# Reading an antibody interface on an acyl carrier protein

An exposed hydrophobic patch surrounded by charges poses a chemical problem: a binder has to cover the nonpolar side chains while compensating any polar groups it pulls out of water. Such was the site on this target, an acyl carrier protein from Nostocaceae, and the binder was an antibody Fv.

Target sequence: MTQQDIFNTVQAVVAKELANEQQKITLDANLIQDLGADYLDLIAMFQTLEDTFNTKIPHREAKQLVTVQQIVNYINQKVFI

Starting design: VH: QVQLVQSGAEVKKPGSSVKVSCKASGGTLSSSLISWVRQAPGQGLEWMGWIVPMFDKTNYAQKFQGRVIITADESSNTAYMELNSLKSEDTAVYYCAKFLVIMTIDGGGITYTQSTIWGQGTMVTVSS VL: DIVLTQTPLSLPVSLGDQASISCRSSQSLVDSKGHIRLHWYLQKPGQSPKLLIYKGHNRASGVPDRFSGSGSGTDFTLKISRVEAEDLGVYFCSQFSDNQPNTFGAGTKLELK

Structure prediction before any mutation:
């Protein structure tokens, strides 16, 4: 899976769970402030990301992932280990 | 598979408090929303509040604000609901419920669906 | 608070019948992302509620395709195309969001004639 594949997949998950307009899903988009996420949306999104990438995202690390870029960077590190 | 196991039935006097536990197995509380719902005998479902341990966030129904405390202990993978200043109308079955996403694989590919699992319920009886 | 009004409150059926249960909300249940915040549960006697339909029309895991949800805005319907004995119980609609008090409908009892 390439870095572009990771971004495209994260973008699809975020678009499905948080927003209905894919053009708003930029790397610097803030999940709450820019994409309008509430807490249930964030939980569903993180659970979907865990299942999609077959990885765990511990609570302490998930709290720090507030932008799309941070999610992509986090997944990229997990996938290429 | 994820399961929620609640503490046993309790009999309480008016004015006392109750603390119901809800232990998760097959998953963690930190990546979940845990909701508390009660059902008085012969009546419908009433939402009390929820906790999102990941974000240290709680939300309580206005009716219970000031009387209910919902907490989670990540080390024991257990959520708690404490209801203070009990009255006879607090007699009910108390449920915890967990939100989760289910991955299903079929001939057409991978599908993500949502589900909510519920604990077995805890009967709390408040009587003199 | 958002009020959910279910009709009917009691629905007598024969096995094999179609069944239709309505839930009307006092406010739109479409959030800012276009998601429907209306869910359906079944509670069988002596059991915990079980999720059937989430976000208006999505079947939860393991729910047979004879169950379908429809509607948007304020008017929602749960349909059972062919009632089986295991479908008997009380059906609740529910709305859930983190910016409104969560609420349940009063329930619809599906029972044999």
């Amino acid at each position: 899976m390439t870095q572009q594949d990771i971004f495209n997949t994260v973008q699809a998950v975020v678009a499905k769970e948080l927003a209905n307009e894919q053009q708003k899903i930029t790397l610097d988009a803030n999940l709450i402030q820019d994409l309008g996420a509430d807490y249930l949306d964030l939980i569903a999104m993180f659970q979907t990301l865990e299942d999609t990438f077959n990885t765990k995202i511990p609570h302490r690390e998930a709290k720090q992932l507030v932008t799309v870029q941070q999610i992509v960077n986090y997944i990229n590190q997990k996938v290429f280990i | 598979q994820v399961q929620l196991v609640q503490s046993g039935a309790e009999v309480k006097k008016p004015g006392s408090s109750v603390k119901v536990s809800c232990k998760a197995s097959g998953g963690t509380l930190s990546s979940s929303l845990i909701s508390w719902v009660r059902q008085a005998p012969g009546q419908g479902l009433e939402w009390m509040g929820w906790i999102v341990p990941m974000f240290d966030k709680t939300n309580y129904a206005q009716k219970f604000q000031g009387r209910v405390i919902i907490t989670a202990d990540e080390s024991s993978n257990t959520a708690y609901m404490e209801l203070n200043s009990l009255k006879s109308e607090d007699t009910a079955v108390y449920y915890c419920a967990k939100f989760l996403v289910i991955m299903t694989i079929d001939g057409g590919g991978i599908t993500y669906t949502q589900s909510t699992i519920w604990g077995q319920g805890t009967m709390v009886t408040v009587s003199s | 608070d958002i009020v959910l009004t279910q009709t009917p409150l009691s629905l007598p059926v024969s096995l094999g019948d179609q069944a239709s249960i309505s839930c009307r909300s006092s406010q739109s249940l479409v959030d800012s992302k276009g998601h429907i915040r209306l869910h359906w549960y079944l509670q069988k006697p002596g059991q915990s509620p079980k999720l059937l339909i989430y976000k208006g029309h999505n079947r939860a895991s393991g729910v047979p395709d004879r169950f379908s949800g429809s509607g948007s805005g304020t008017d929602f319907t749960l349909k059972i195309s062919r009632v089986e004995a295991e479908d008997l119980g009380v059906y609740f609609c529910s709305q859930f969001s983190d910016n409104q008090p969560n609420t349940f409908g009063a329930g619809t009892k599906l029972e044999l004639k």

Heavy- and light-chain residues carry the prefixes H: and L:, and unprefixed residues belong to the target. Numbering runs sequentially along each chain and follows no antibody scheme. All structures and outcomes here were computed, and no affinity was measured. Each trial made one mutation in the working design, the best so far, and was judged against it.

## The heavy chain over the Leu40–Gln47 helix

Trial 1 made H:Phe99→Trp in CDR-H3. The phenylalanine had packed against Leu40, Ile43 and Ala44, with a backbone hydrogen bond to Gln47. At first look, the mutation was predicted to help binding, and the variant became the working design. The tryptophan packed only on Leu40. A broader ring may have covered that leucine better, but the contacts alone did not explain the gain.

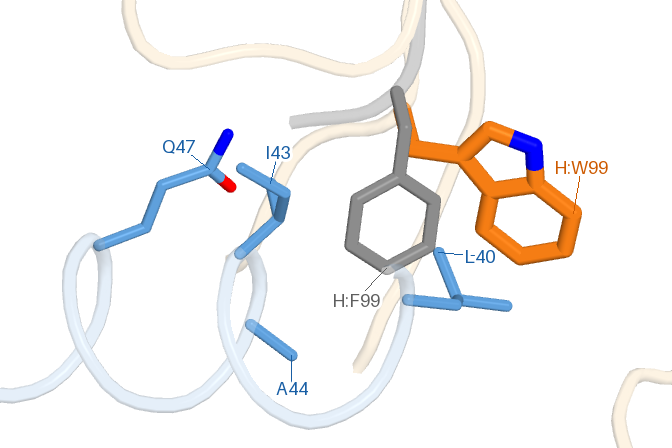
H:Phe99→Trp beside Leu40, Ile43, Ala44 and Gln47, with the old side chain gray, the new one orange and target residues blue. Throughout, dashed lines are the polar contacts of just the one model drawn; a bond that most other predictions lack is treated as absent in the text.

Trial 2 tried H:Ser31→Gly in CDR-H1, where the serine only grazed Ile43 and Gln47. With glycine introduced, the modelled complex was about as tight as before, and the serine stayed. Glycine brushed the same residues, suggesting that the side chain contributed little.

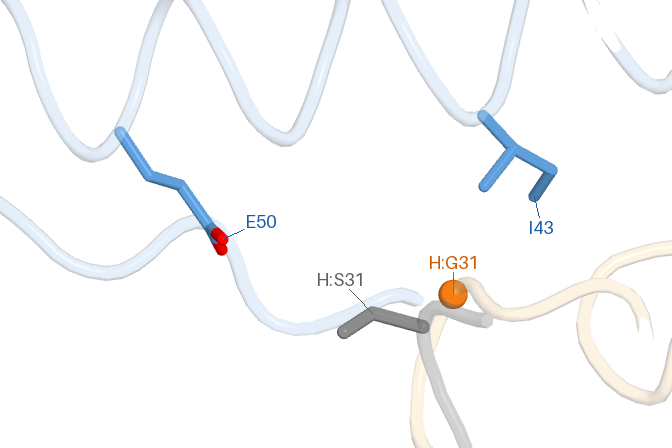
H:Ser31→Gly near Ile43 and Glu50.

## Around Tyr39 and out to Thr52

Trial 3 made L:Asp98→Trp in CDR-L3. The aspartate packed on Asp38 and Tyr39 and hydrogen-bonded to the Tyr39 backbone, while lying close to the like charge of Asp38. Taken on its own, the mutation appeared to disfavor predicted binding strongly, and it was dropped. The variant could not be placed reliably on the target. Removing the repulsion probably did not compensate for putting a bulky ring where a short polar group had been.

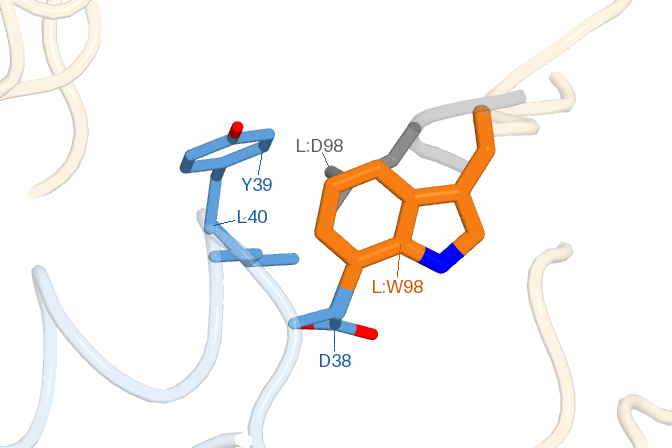
L:Asp98→Trp with Asp38, Tyr39 and Leu40.

Trial 4 tested H:Tyr112→Trp in CDR-H3, where the tyrosine lay against Thr48 and Thr52 and hydrogen-bonded to the latter. The variant's predicted affinity was about the same as the working design's, so tyrosine remained. Tryptophan packed on Val13, Lys16 and Thr48, perhaps trading the hydrogen bond for comparable packing.

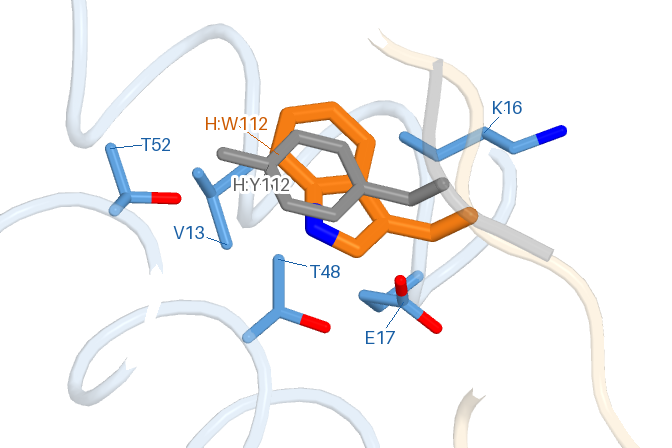
H:Tyr112→Trp among Val13, Lys16, Glu17, Thr48 and Thr52.

Trial 5 made H:Phe55→Leu in CDR-H2. The phenylalanine rested against Tyr39, Leu42 and Lys63. The prediction suggested that this hurt binding, and it was not kept. With no trustworthy model of the complex, the reason was uncertain, but leucine may have been too small to span what the flat ring had covered.

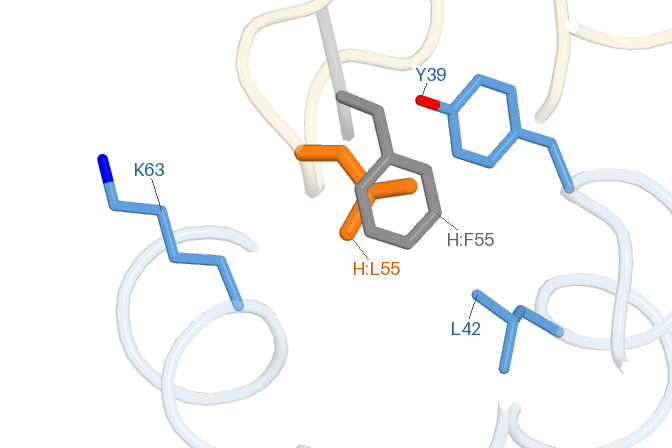
H:Phe55→Leu with Tyr39, Leu42 and Lys63.

Trial 6 introduced L:Asp98→Leu, replacing the aspartate that sat against Asp38 and bonded to the Tyr39 backbone. The complex was predicted to be much weaker, and the mutation was discarded. Again no dependable binding geometry emerged. Leucine is close to aspartate in shape but its side chain cannot hydrogen-bond, so the loss of polarity, beyond any question of bulk, seemed to matter.

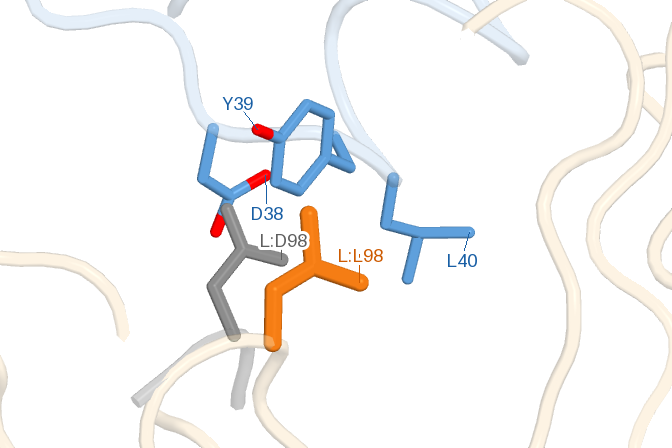
L:Asp98→Leu, superimposed on the earlier design's pose, with Asp38, Tyr39 and Leu40.

## Glu17, Asp41 and the Tyr39 ring

Trial 7 made H:Gln114→Arg in CDR-H3, where glutamine made only glancing contact with Glu17 and Ala44. By itself, this mutation strongly favored computed binding, and it joined the working design. Arginine formed salt bridges with Glu17 and Asp41, hydrogen-bonded to the Glu17 backbone, and packed on Asp41 and Ala44. Its long side chain and forked, positive tip probably let it engage both acids at once. Elsewhere H:Tyr112 gained packing on Asp51, while H:Val52 left Ile43 and L:His35 left Ala19.

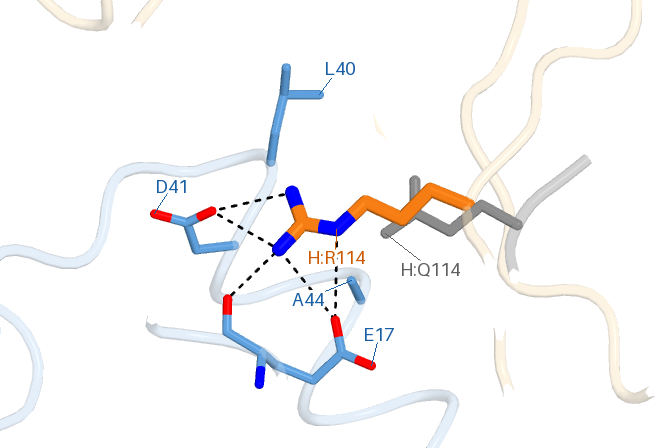
H:Gln114→Arg with Glu17, Leu40, Asp41 and Ala44.

Trial 8 tried H:Lys57→Tyr in CDR-H2, where the lysine packed on Tyr39. Predicted affinity was lower than that of the working design, which kept its lysine. The new ring also packed on Tyr39, while L:Lys33 gained a hydrogen bond to the Gln33 backbone and L:Phe96 lost contact with Asp38. These shifts offered no clear explanation, though a positive charge may simply have suited this acidic region better.

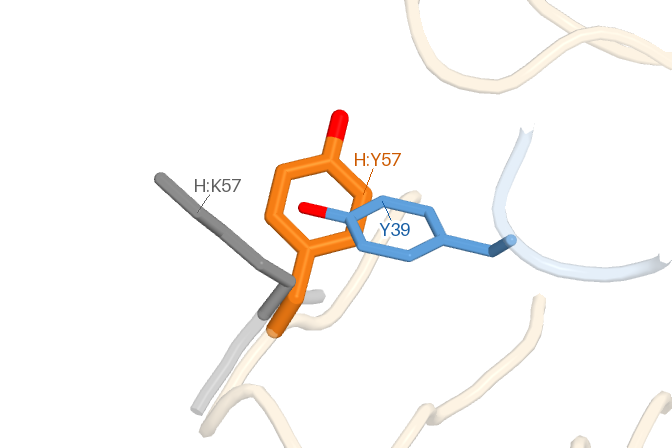
H:Lys57→Tyr beside Tyr39.

Trial 9 made H:Arg114→Lys, replacing the side chain that bridged Glu17 and Asp41. This was predicted to hurt binding badly, so arginine stayed. Lysine kept the salt bridge to Glu17 but lost Asp41, Ala44 and the bond to the Glu17 backbone. H:Tyr112 also lost its contacts with Lys16 and Asp51, and extra heavy-chain packing on Ile43 did not compensate. Charge alone seemed insufficient: arginine's guanidinium group can donate hydrogen bonds over a wider span than lysine's single amino group.

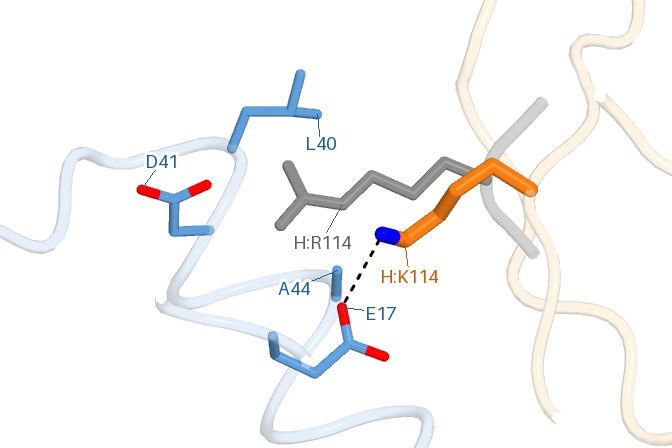
H:Arg114→Lys with Glu17, Leu40, Asp41 and Ala44.

## Along the helix from Asp38 to Thr52

Trial 10 tested L:Phe96→Leu in CDR-L3, where the ring packed on Asp38 and Leu40. With leucine in place, the modelled complex was essentially no different in strength, and phenylalanine was retained. Leucine still touched Leu40, and L:Lys55 gained a salt bridge to Asp38. A hydrophobic partner for Leu40 may have been enough here.

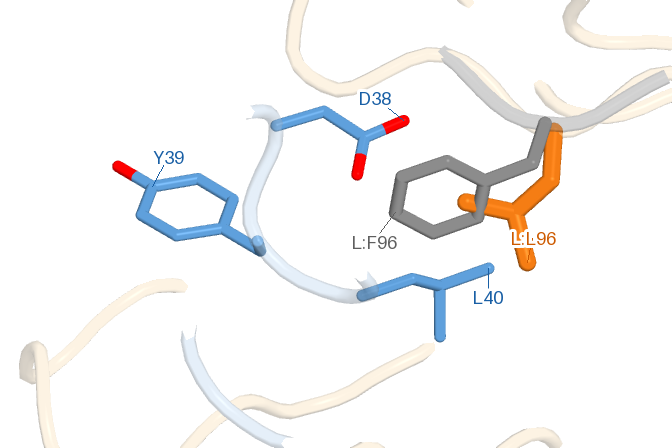
L:Phe96→Leu with Asp38, Tyr39 and Leu40.

Trial 11 made H:Ser31→Ala. In the current working design, this serine's backbone hydrogen-bonded to Gln47. The mutation appeared neutral for predicted binding and was set aside. Alanine made the same bond, which needs no particular side chain. Like glycine, it suggested that the hydroxyl was dispensable.

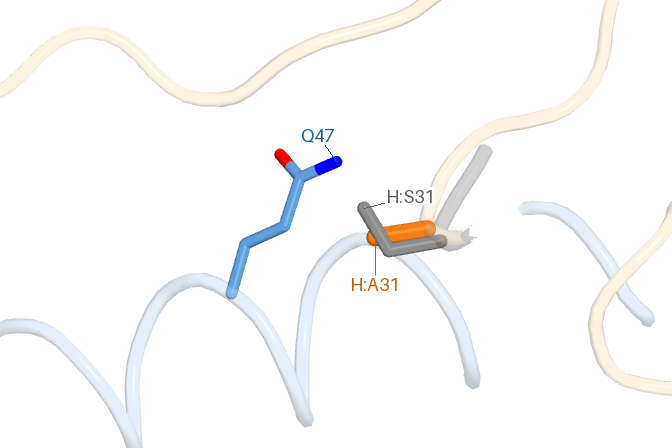
H:Ser31→Ala beside Gln47.

Trial 12 revisited H:Tyr112→Trp, now with H:Arg114 nearby. The tyrosine packed on Thr48 and Asp51, and its backbone hydrogen-bonded to Lys16. Computed affinity was about the same, and the working design was unchanged. Tryptophan preserved those contacts and added Thr52, while H:Glu74 lost its hydrogen bond to His59. Either aromatic ring seemed to serve.

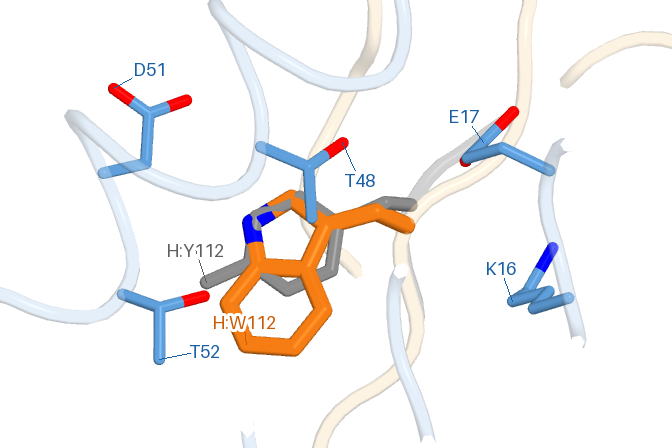
H:Tyr112→Trp among Lys16, Glu17, Thr48, Asp51 and Thr52.

Trial 13 made L:Asp98→Tyr, where the aspartate still lay against Asp38 and Tyr39 and bonded to the latter's backbone. The mutation was predicted to harm binding severely and was rejected. Tyrosine packed on Ile32, Asp38 and Tyr39 but did not make the hydrogen bond, probably because its hydroxyl sat too far out. The disturbance spread: H:Met54 lost Phe46, and H:Tyr112 and H:Arg114 lost their hydrogen bonds to Lys16 and the Glu17 backbone, respectively. Touching more residues locally had not made a better design.

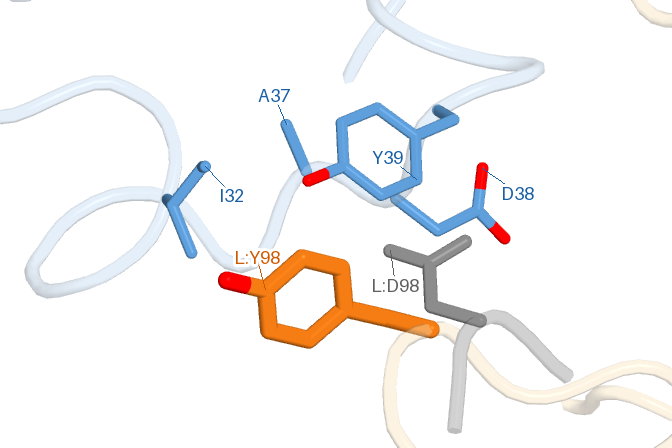
L:Asp98→Tyr with Ile32, Ala37, Asp38 and Tyr39.

## CDR-H1 and CDR-L3

Trial 14 introduced H:Ser30→Met in CDR-H1, where serine scarcely reached His59. The complex was predicted to be tighter, and methionine was carried forward. It packed on His59, its longer, flexible side chain plausibly filling space that serine left open. H:Glu74 exchanged its hydrogen bond to His59 for a salt bridge to Arg60, and H:Met54 gained packing on Lys63, both of which may have contributed. H:Arg114 lost its packing on Asp41 but kept the salt bridge.

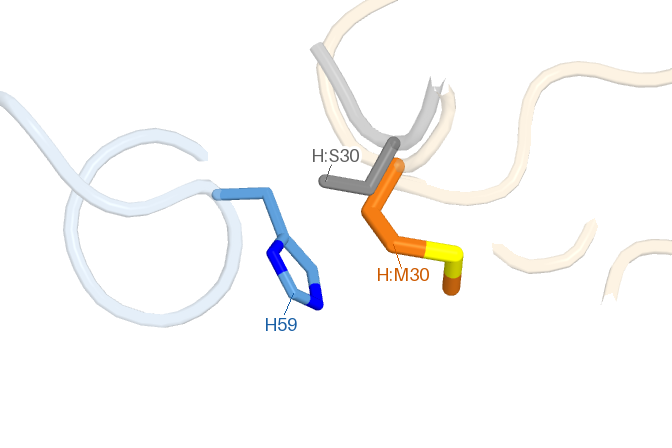
H:Ser30→Met beside His59.

Trial 15 made H:Ser32→Pro, at a serine that only skimmed Ile43. On its own, this strongly disfavored predicted binding and was abandoned. The complex could not be modelled with confidence. So slight a contact could hardly explain the loss; more likely, proline's constrained backbone and missing amide hydrogen distorted CDR-H1.

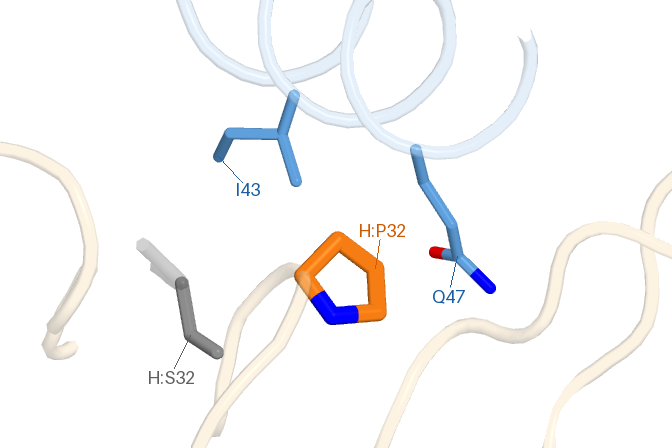
H:Ser32→Pro near Ile43 and Gln47.

Trial 16 tried L:Asp98→Asn, at the aspartate that bonded to the Tyr39 backbone beside the negative Asp38. Predicted affinity was about level with the working design's, so aspartate remained. Asparagine kept the hydrogen bond and the packing on Asp38 and Tyr39, and H:Arg114 regained packing on Asp41. Together with the tryptophan, leucine and tyrosine variants, this suggested that a short hydrogen-bonding side chain mattered, while its charge made little net difference.

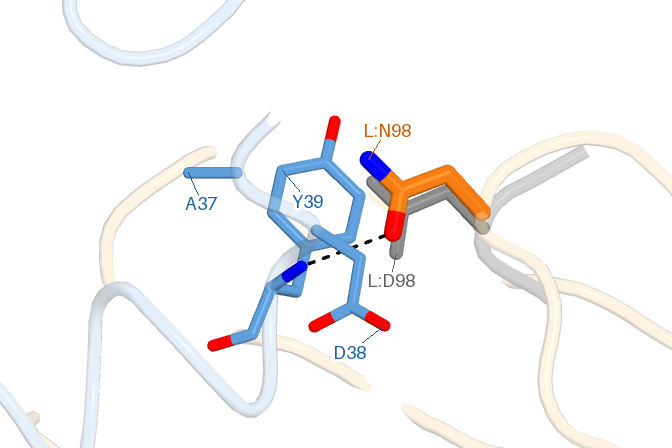
L:Asp98→Asn with Ala37, Asp38 and Tyr39.

## The whole interface

The best design combined H:Phe99→Trp, H:Gln114→Arg and H:Ser30→Met. It was predicted to bind far better than the starting design, with a confidently modelled interface.

Final design: VH: QVQLVQSGAEVKKPGSSVKVSCKASGGTLMSSLISWVRQAPGQGLEWMGWIVPMFDKTNYAQKFQGRVIITADESSNTAYMELNSLKSEDTAVYYCAKWLVIMTIDGGGITYTRSTIWGQGTMVTVSS VL: DIVLTQTPLSLPVSLGDQASISCRSSQSLVDSKGHIRLHWYLQKPGQSPKLLIYKGHNRASGVPDRFSGSGSGTDFTLKISRVEAEDLGVYFCSQFSDNQPNTFGAGTKLELK

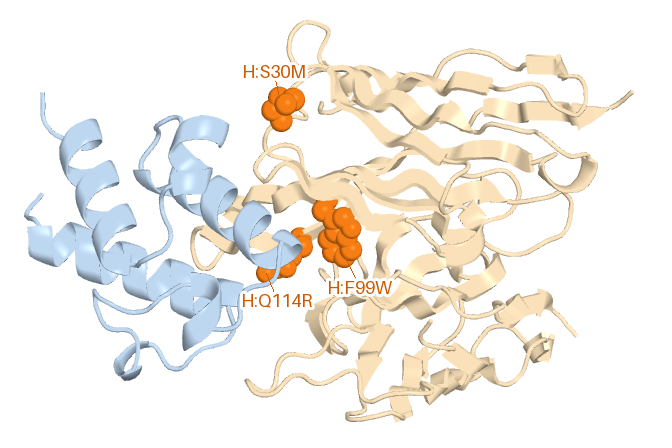
The final complex, with the target pale blue, the binder pale orange and side chains that differ from the start shown as orange spheres.

The predictions favored hydrophobic cover for the target's nonpolar patch: H:Trp99 on Leu40, the aromatic H:Phe55 across Tyr39, Leu42 and Lys63, and H:Met30 against His59. Around that patch they favored precisely shaped polar partners, above all arginine at H:114 to span Glu17 and Asp41, and aspartate or asparagine at L:98 to meet the Tyr39 backbone. They left more freedom elsewhere, accepting tyrosine or tryptophan at H:112, phenylalanine or leucine at L:96, and serine, glycine or alanine at H:31.

The changes to avoid, by these predictions, were bulky or nonpolar residues at L:98, lysine at H:114 and proline at H:32. Leucine at H:55 and tyrosine at H:57 were also disfavored, though less severely.